The starting design is a helical minibinder of 63 residues, set against a DUF5071 domain-containing protein from Paenibacillus.

Target: MNQELSALILRSKMDYERLEAVRMTDLCEIPEIIPHLLEWTQDLNWPVAIPIIEKLLAYPVFPIFTTQDGIWKDNVIQYYIRELSLEYKTAFTEELVRIVENPTDDEIDDEVVKSAASALEEINQFLLS

Starting binder: MLKKTVREYLRGPGLSALIEELREKGLDDVADEVEKLFEKSYNSEERKKFYKEVEEIIDKKLN

Co-folded model of the target and the binder:
Amino acid sequence: MNQELSALILRSKMDYERLEAVRMTDLCEIPEIIPHLLEWTQDLNWPVAIPIIEKLLAYPVFPIFTTQDGIWKDNVIQYYIRELSLEYKTAFTEELVRIVENPTDDEIDDEVVKSAASALEEINQFLLS
Amino acid sequence: MLKKTVREYLRGPGLSALIEELREKGLDDVADEVEKLFEKSYNSEERKKFYKEVEEIIDKKLN
């Protein structure tokens, strides 16, 4: 891991020093940090979570829903995907459809299906207008 | 009695509101325990364990 990258990886859910470094960084210059930043969106009660999501909204990233953590998936849908511009939001249409039509156990248990359906309805209403 | 369920508090950025309500109800020992458990959670496995333990602690206190 190079020195620049390792200096931007937060050390805890309360690492305000590195959170500020992330805020001051143009992530286009170091896109390898984005998967690391996404790890901090797992729990919205972590103090760094919402500021990191707000930073990520300026960058068109495509999180991978490979986790078995429905709460994490729901956080991404509700606070990241639904807040993206429509152009970037529509890139998630296929994954949102998969969640509604063929949900995994965690997506059922953590009520991710309802969130995905709502996000899809939002996208579809725009496309029909 | 809480204004929201523990699950409702913990799904969003609601932990601080839960802790504040516990302290307002005179349950500082419960609030302290929840804060200590929060300090330990760093990943999805520990976070889910944290949520379950918080639900159990509060259920015991509030019956």

The binder's stretch from Leu10 to Leu15 hydrogen-bonds through its backbone to target Asn45, while Arg11 pairs with target Asp74. Further along, binder Phe38 and Ser41 meet target Lys13, and Arg47 and Tyr51, on the fourth helix, lie against target Asp43 and Ile71. Every structure and binding outcome here is computed, and none is measured.

## Tyr51→Asn

Binder Tyr51 hydrogen-bonds to target Asp43 and packs against it and Ile71. In the model, Tyr51→Asn appears to be neutral for binding. Asn51 makes no lasting contact; elsewhere, binder Arg7 gains a salt bridge to target Asp110 and Leu10 loses its bond to target Asn45. The ring may be dispensable, or these shifts may offset its loss. The starting design stays.

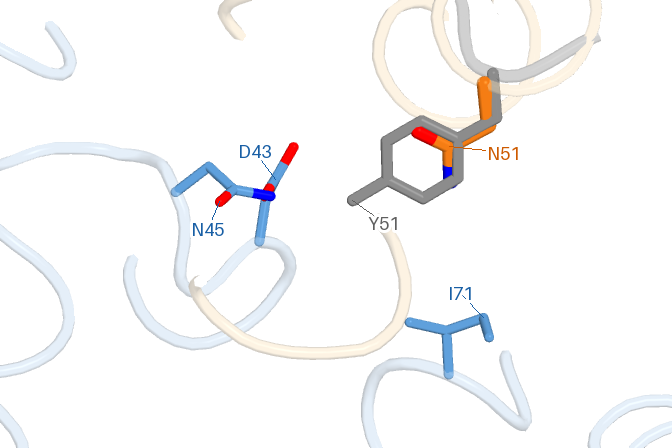
Tyr51→Asn near target Asp43, Asn45 and Ile71, with the old side chain gray, the new one orange and target residues blue. These views use one predicted model apiece and draw its polar contacts as dashes; the text follows the consensus of the predictions, so the two can differ.

## Gly14→Gln

Binder Gly14, in a loop, makes a backbone hydrogen bond to target Asn45. The predicted effect of Gly14→Gln is neutral, so it is not kept. Glutamine preserves the bond, which needs no particular side chain.

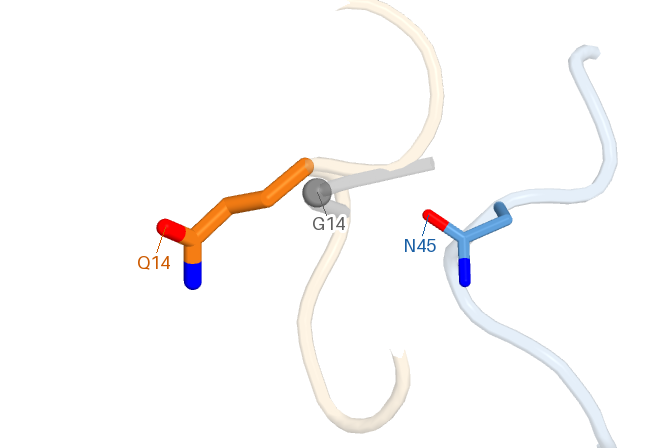
Gly14→Gln beside target Asn45.

## Tyr51→Ala

Tyr51→Ala cuts the ring that touches target Asp43 and Ile71 back to a methyl group. Predicted binding moves neither up nor down, and the starting design stays. Ala51 has no steady partner, so both replacements suggest that the tyrosine adds little despite its contacts.

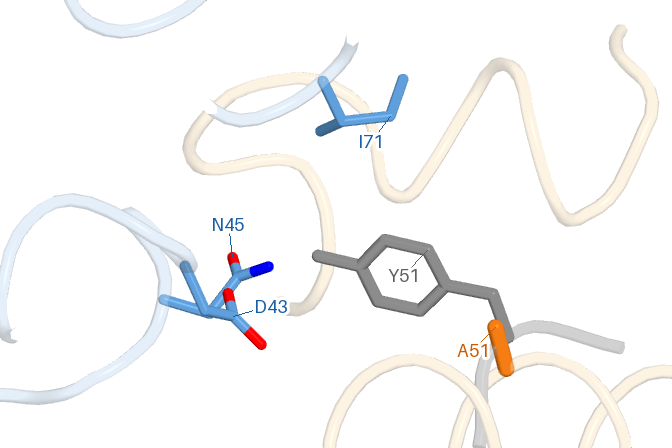
Tyr51→Ala with target Asp43, Asn45 and Ile71.

## Ser41→Trp

Binder Ser41 sits in a loop, with a backbone hydrogen bond to target Lys13. The Ser41→Trp mutant performs worse in the prediction than the best design so far. The model cannot place it reliably, perhaps because an indole is too bulky for so close an approach.

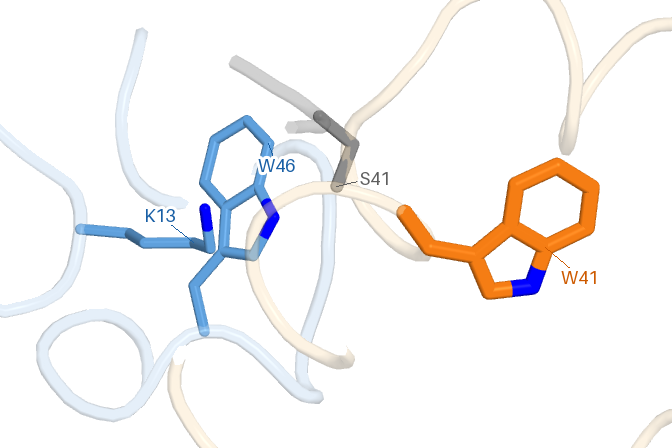
Ser41→Trp, laid onto the earlier design's pose, with target Lys13 and Trp46.

## Phe38→Leu

Binder Phe38, on the third helix, packs against target Lys13, Asn45 and Trp46, with a backbone bond to Lys13. Phe38→Leu appears to compromise predicted binding. No dependable pose emerges. Leucine is also hydrophobic, so the ring's size and flat face are probably what matter.

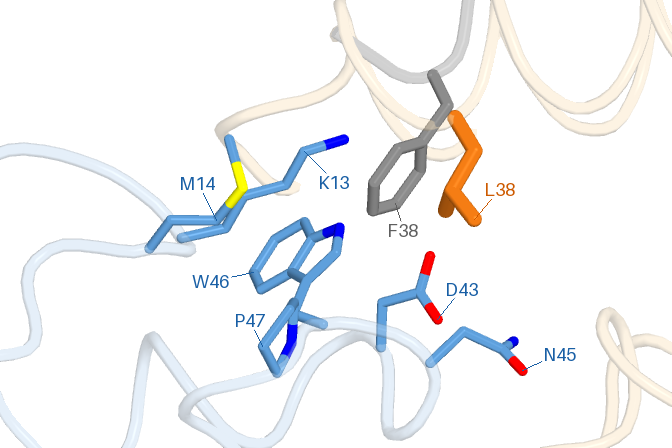
Phe38→Leu among target Lys13, Met14, Asp43, Asn45, Trp46 and Pro47.

## Pro13→His

Binder Pro13 rests on target Leu44 and Tyr79. The computed effect of Pro13→His on binding is a reduction. The mutant's position is uncertain, but proline plausibly both stiffens this loop and offers a compact nonpolar surface, which histidine would not reproduce.

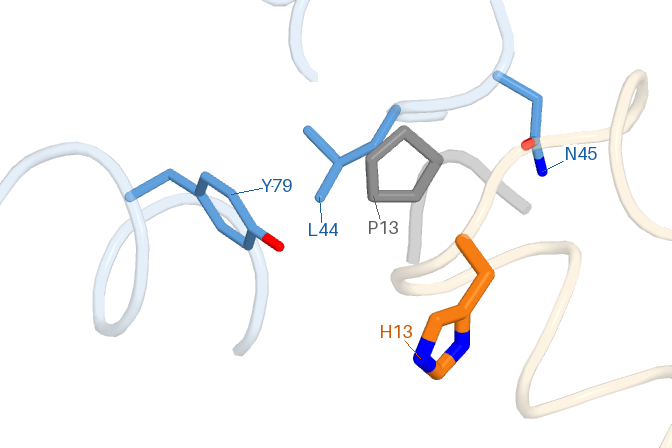
Pro13→His, laid onto the earlier design's pose, with target Leu44, Asn45 and Tyr79.

## Ile58→Val

Binder Ile58, on the fourth helix, has no steady contact with the target. After Ile58→Val, predicted binding moves upward, and this mutant becomes the best design so far. Val58 has no partner either, so contacts do not explain the gain; the binder's own packing may adjust.

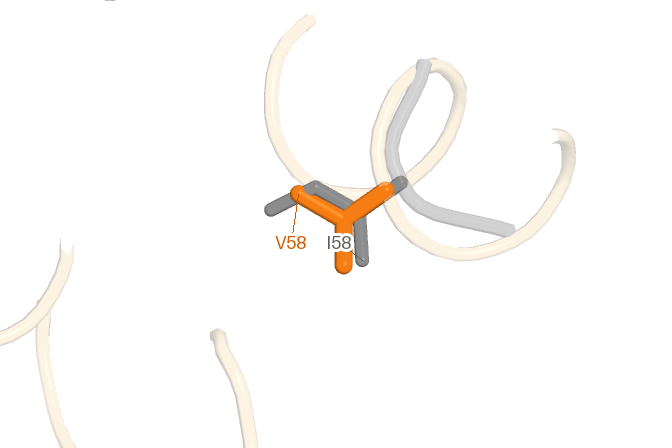
Ile58→Val, with no target residue near enough to draw.

## Glu39→Gln

Binder Glu39, on the third helix, only grazes target Lys13. The Glu39→Gln mutant is predicted to perform on par with the best design so far and is not kept. Gln39 brushes target Met14 instead, suggesting that the negative charge contributes little here.

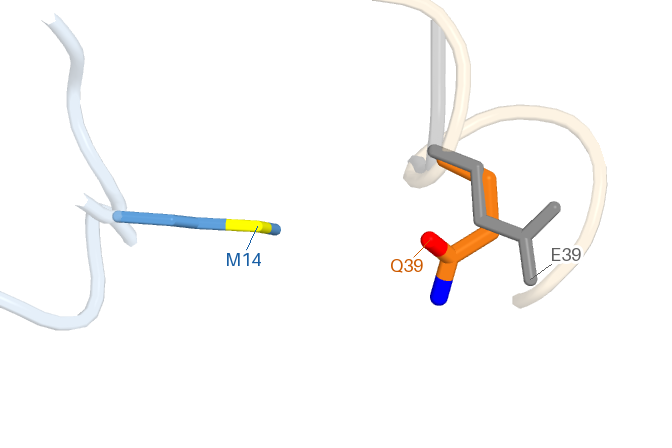
Glu39→Gln near target Met14, with the old binder laid onto the new pose.

## Gly12→Asn

Binder Gly12 ends the first helix and, in the current design, makes a backbone hydrogen bond to target Tyr79. Gly12→Asn appears to weaken modelled binding. No trustworthy placement is found. The turn may need glycine's backbone freedom, or may lack room for a side chain.

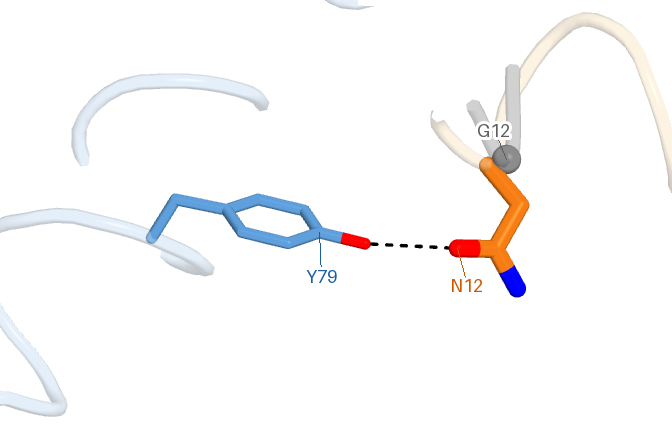
Gly12→Asn beside target Tyr79.

## Tyr42→Asp

Binder Tyr42, in the loop before the fourth helix, makes only glancing contact with target Lys13 and Trp46. The predicted effect of Tyr42→Asp is a large improvement, and it joins Val58 in the best design so far.

Asp42 forms a salt bridge with target Lys13, hydrogen-bonds to its backbone, and packs against it and Ser12. Binder Ser41 gains a backbone bond to target Trp46, and Arg11 settles against target Asp110, although Lys48 loses its salt bridge to that residue. A short carboxylate that engages both the lysine's charge and its backbone probably anchors the loop.

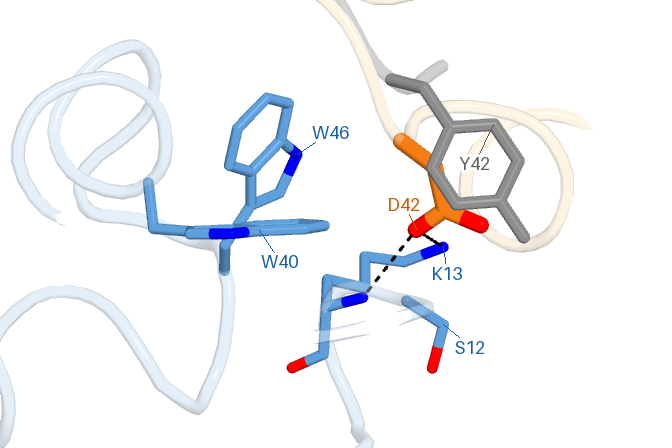
Tyr42→Asp with target Ser12, Lys13, Trp40 and Trp46.

## Leu15→Tyr

Binder Leu15, on the second helix, packs against target Asn45 and bonds to it through the backbone. With Leu15→Tyr, predicted binding moves downward. Tyr15 keeps both contacts, but binder Arg11 stops packing on target Asp110. The larger ring may nudge the binder's seating, though the local contacts show no cause.

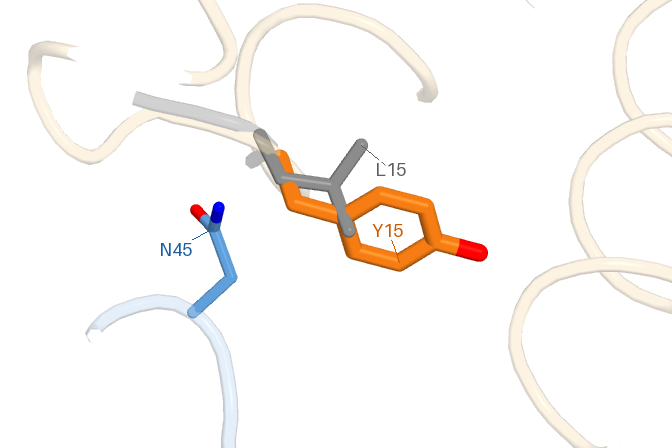
Leu15→Tyr beside target Asn45.

## Asn43→His

Binder Asn43, a loop residue, lightly touches target Gln42 and Trp46. The Asn43→His mutant fares far worse in the prediction than the best design so far. His43 only skims target Trp46. Binder Pro13 gains packing on target Tyr79, but Ser41 loses its backbone bond to target Trp46 and Arg11 its packing on target Asp110. Asparagine may matter mainly by shaping the loop for its neighbors.

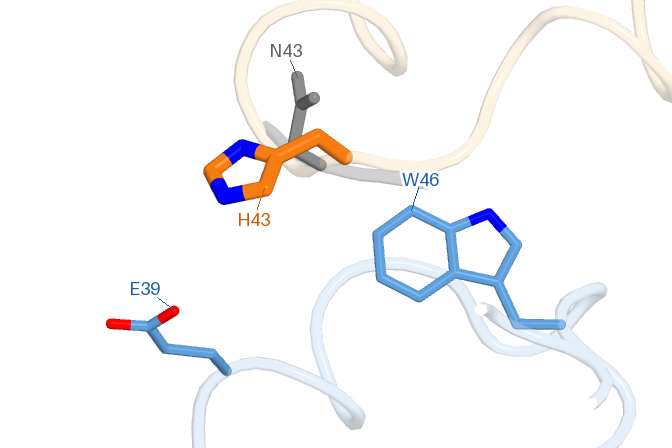
Asn43→His near target Glu39 and Trp46.

## Val54→Ala

Binder Val54, on the fourth helix, makes no lasting contact with the target. Val54→Ala appears to boost predicted binding and is carried forward with Asp42 and Val58. Ala54 also stays clear of the target, so any benefit is presumably indirect, perhaps through alanine's stronger preference for helices.

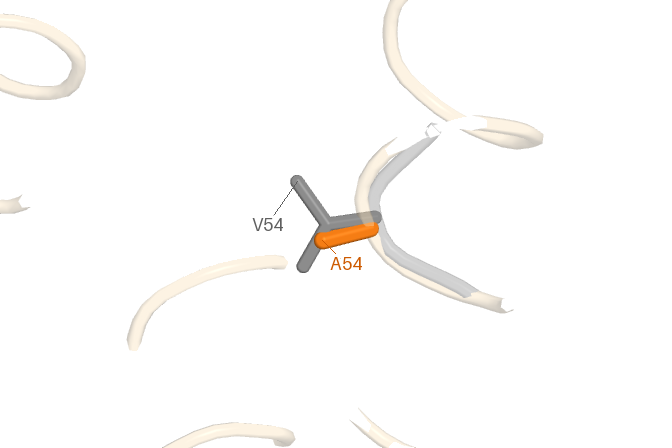
Val54→Ala, with no target residue close enough to show.

## Lys48→Gly

Binder Lys48, on the fourth helix, lies against target Asp69. The computed effect of Lys48→Gly on binding is a reduction. That contact disappears, as do those of binder Arg7 with target Asp110 and Asp42 with target Ser12, plus a bond from Ser41 to target Trp46. Binder Arg47 gains a bond to the target's Gln42 backbone. Glycine removes a positive charge near an acid and may also loosen the helix.

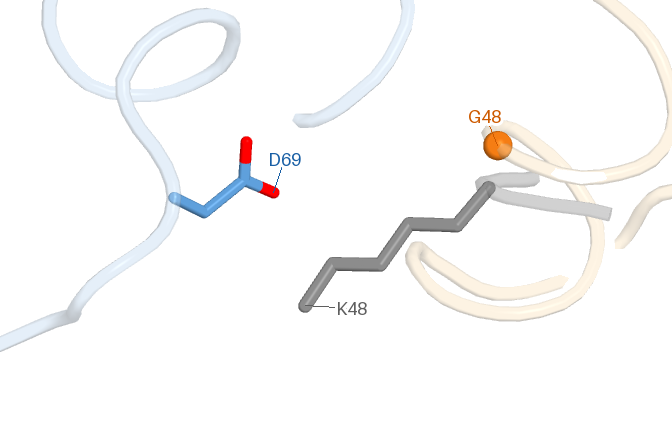
Lys48→Gly beside target Asp69.

## Arg47→Ser

Binder Arg47 forms a salt bridge with target Asp69 and packs against Gln42, Asp43, Trp46 and Ile71. After Arg47→Ser, predicted binding moves sharply downward. Ser47 hydrogen-bonds to target Asp43 and Trp46, but the packing and salt bridge are gone. Binder Gly12 switches from target Tyr79 to Asn45, and Arg7 and Pro13 also lose contacts. Arginine's length and charge seem to be worth much more than serine's new bonds.

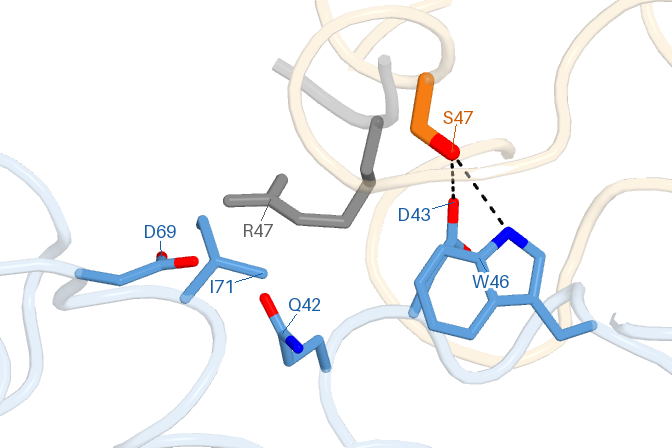
Arg47→Ser among target Gln42, Asp43, Trp46, Asp69 and Ile71.

## Arg7→Phe

Binder Arg7, on the first helix, has a salt bridge with target Asp110. The Arg7→Phe mutant is predicted to perform worse than the best design so far. Phe7 packs on target Ile71 and Asp110, while binder Arg11 trades its packing on Asp110 for a salt bridge with target Glu111. Binder Ser41 and Arg47 each lose a contact with target Trp46. This acidic patch probably suits a positive charge better than a ring.

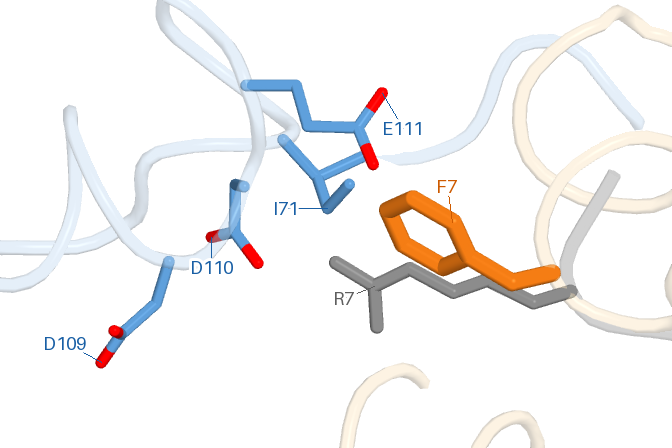
Arg7→Phe with target Ile71, Asp109, Asp110 and Glu111.

## Asp42→Tyr

Binder Asp42 pairs with target Lys13, bonds to its backbone and packs on Ser12. Restoring the original residue with Asp42→Tyr appears to compromise predicted binding severely. Tyr42 merely brushes the target's Arg11, Ser12, Trp40 and Trp46, and binder residues 11 to 13 each lose a contact. This mirrors the earlier gain and supports the idea of aspartate as an anchor.

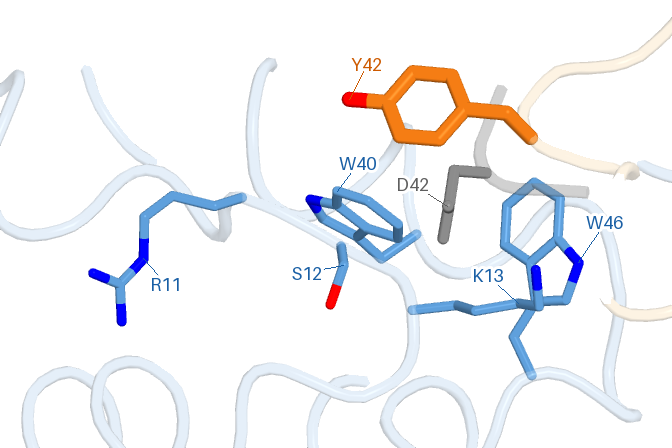
Asp42→Tyr with target Arg11, Ser12, Lys13, Trp40 and Trp46.

## Ser41→Thr

Binder Ser41 now has backbone bonds to target Lys13 and Trp46, and a further hydrogen bond to Trp46. The predicted effect of Ser41→Thr is a large reduction in binding. Thr41 keeps only the Lys13 bond. Binder Ser44 gains a bond to target Asp69, while Arg11 loses its packing on target Asp110. Taken with the tryptophan mutant, this suggests a space too tight for even one extra methyl group.

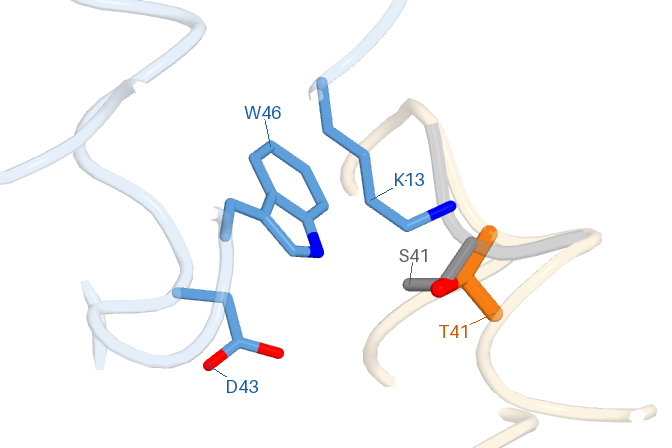
Ser41→Thr with target Lys13, Asp43 and Trp46.

## What the target wants

The best design overall carries Tyr42→Asp + Val54→Ala + Ile58→Val. It has a confidently modelled interface and is predicted to bind far better than the starting design.

Final binder: MLKKTVREYLRGPGLSALIEELREKGLDDVADEVEKLFEKSDNSEERKKFYKEAEEIVDKKLN

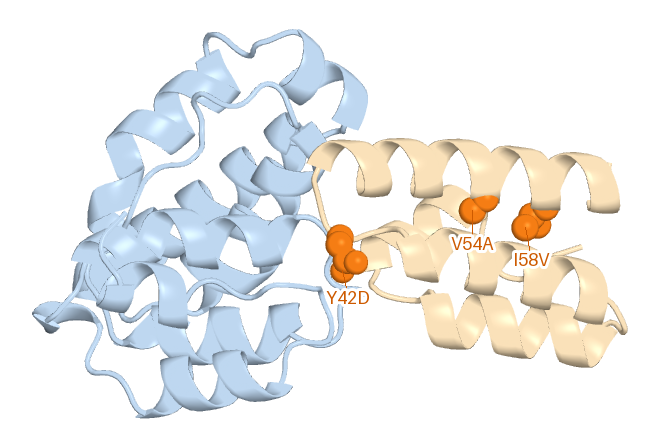
The final complex, with the target pale blue, the binder pale orange and the changed side chains as orange spheres.

The predictions favor complementary charges: binder Asp42 against target Lys13, Arg47 and Lys48 beside target Asp69, and Arg7 at target Asp110. Binder Arg11 also pairs with target Asp74, though no mutant tests it.

Between these charges, they favor a close fit around target Asn45 and Trp46. On the binder, that means glycine at 12, proline at 13, leucine at 15, an aromatic ring at 38, a small serine at 41 and asparagine at 43. Positions 14, 39 and 51 tolerate the replacements tried, and smaller side chains at 54 and 58 help without contacting the target.

The changes to avoid, by these predictions, are added bulk at binder positions 12, 13, 15 and 41 to 43, loss of the Phe38 ring, and removal of the positive side chains that face the target's aspartates.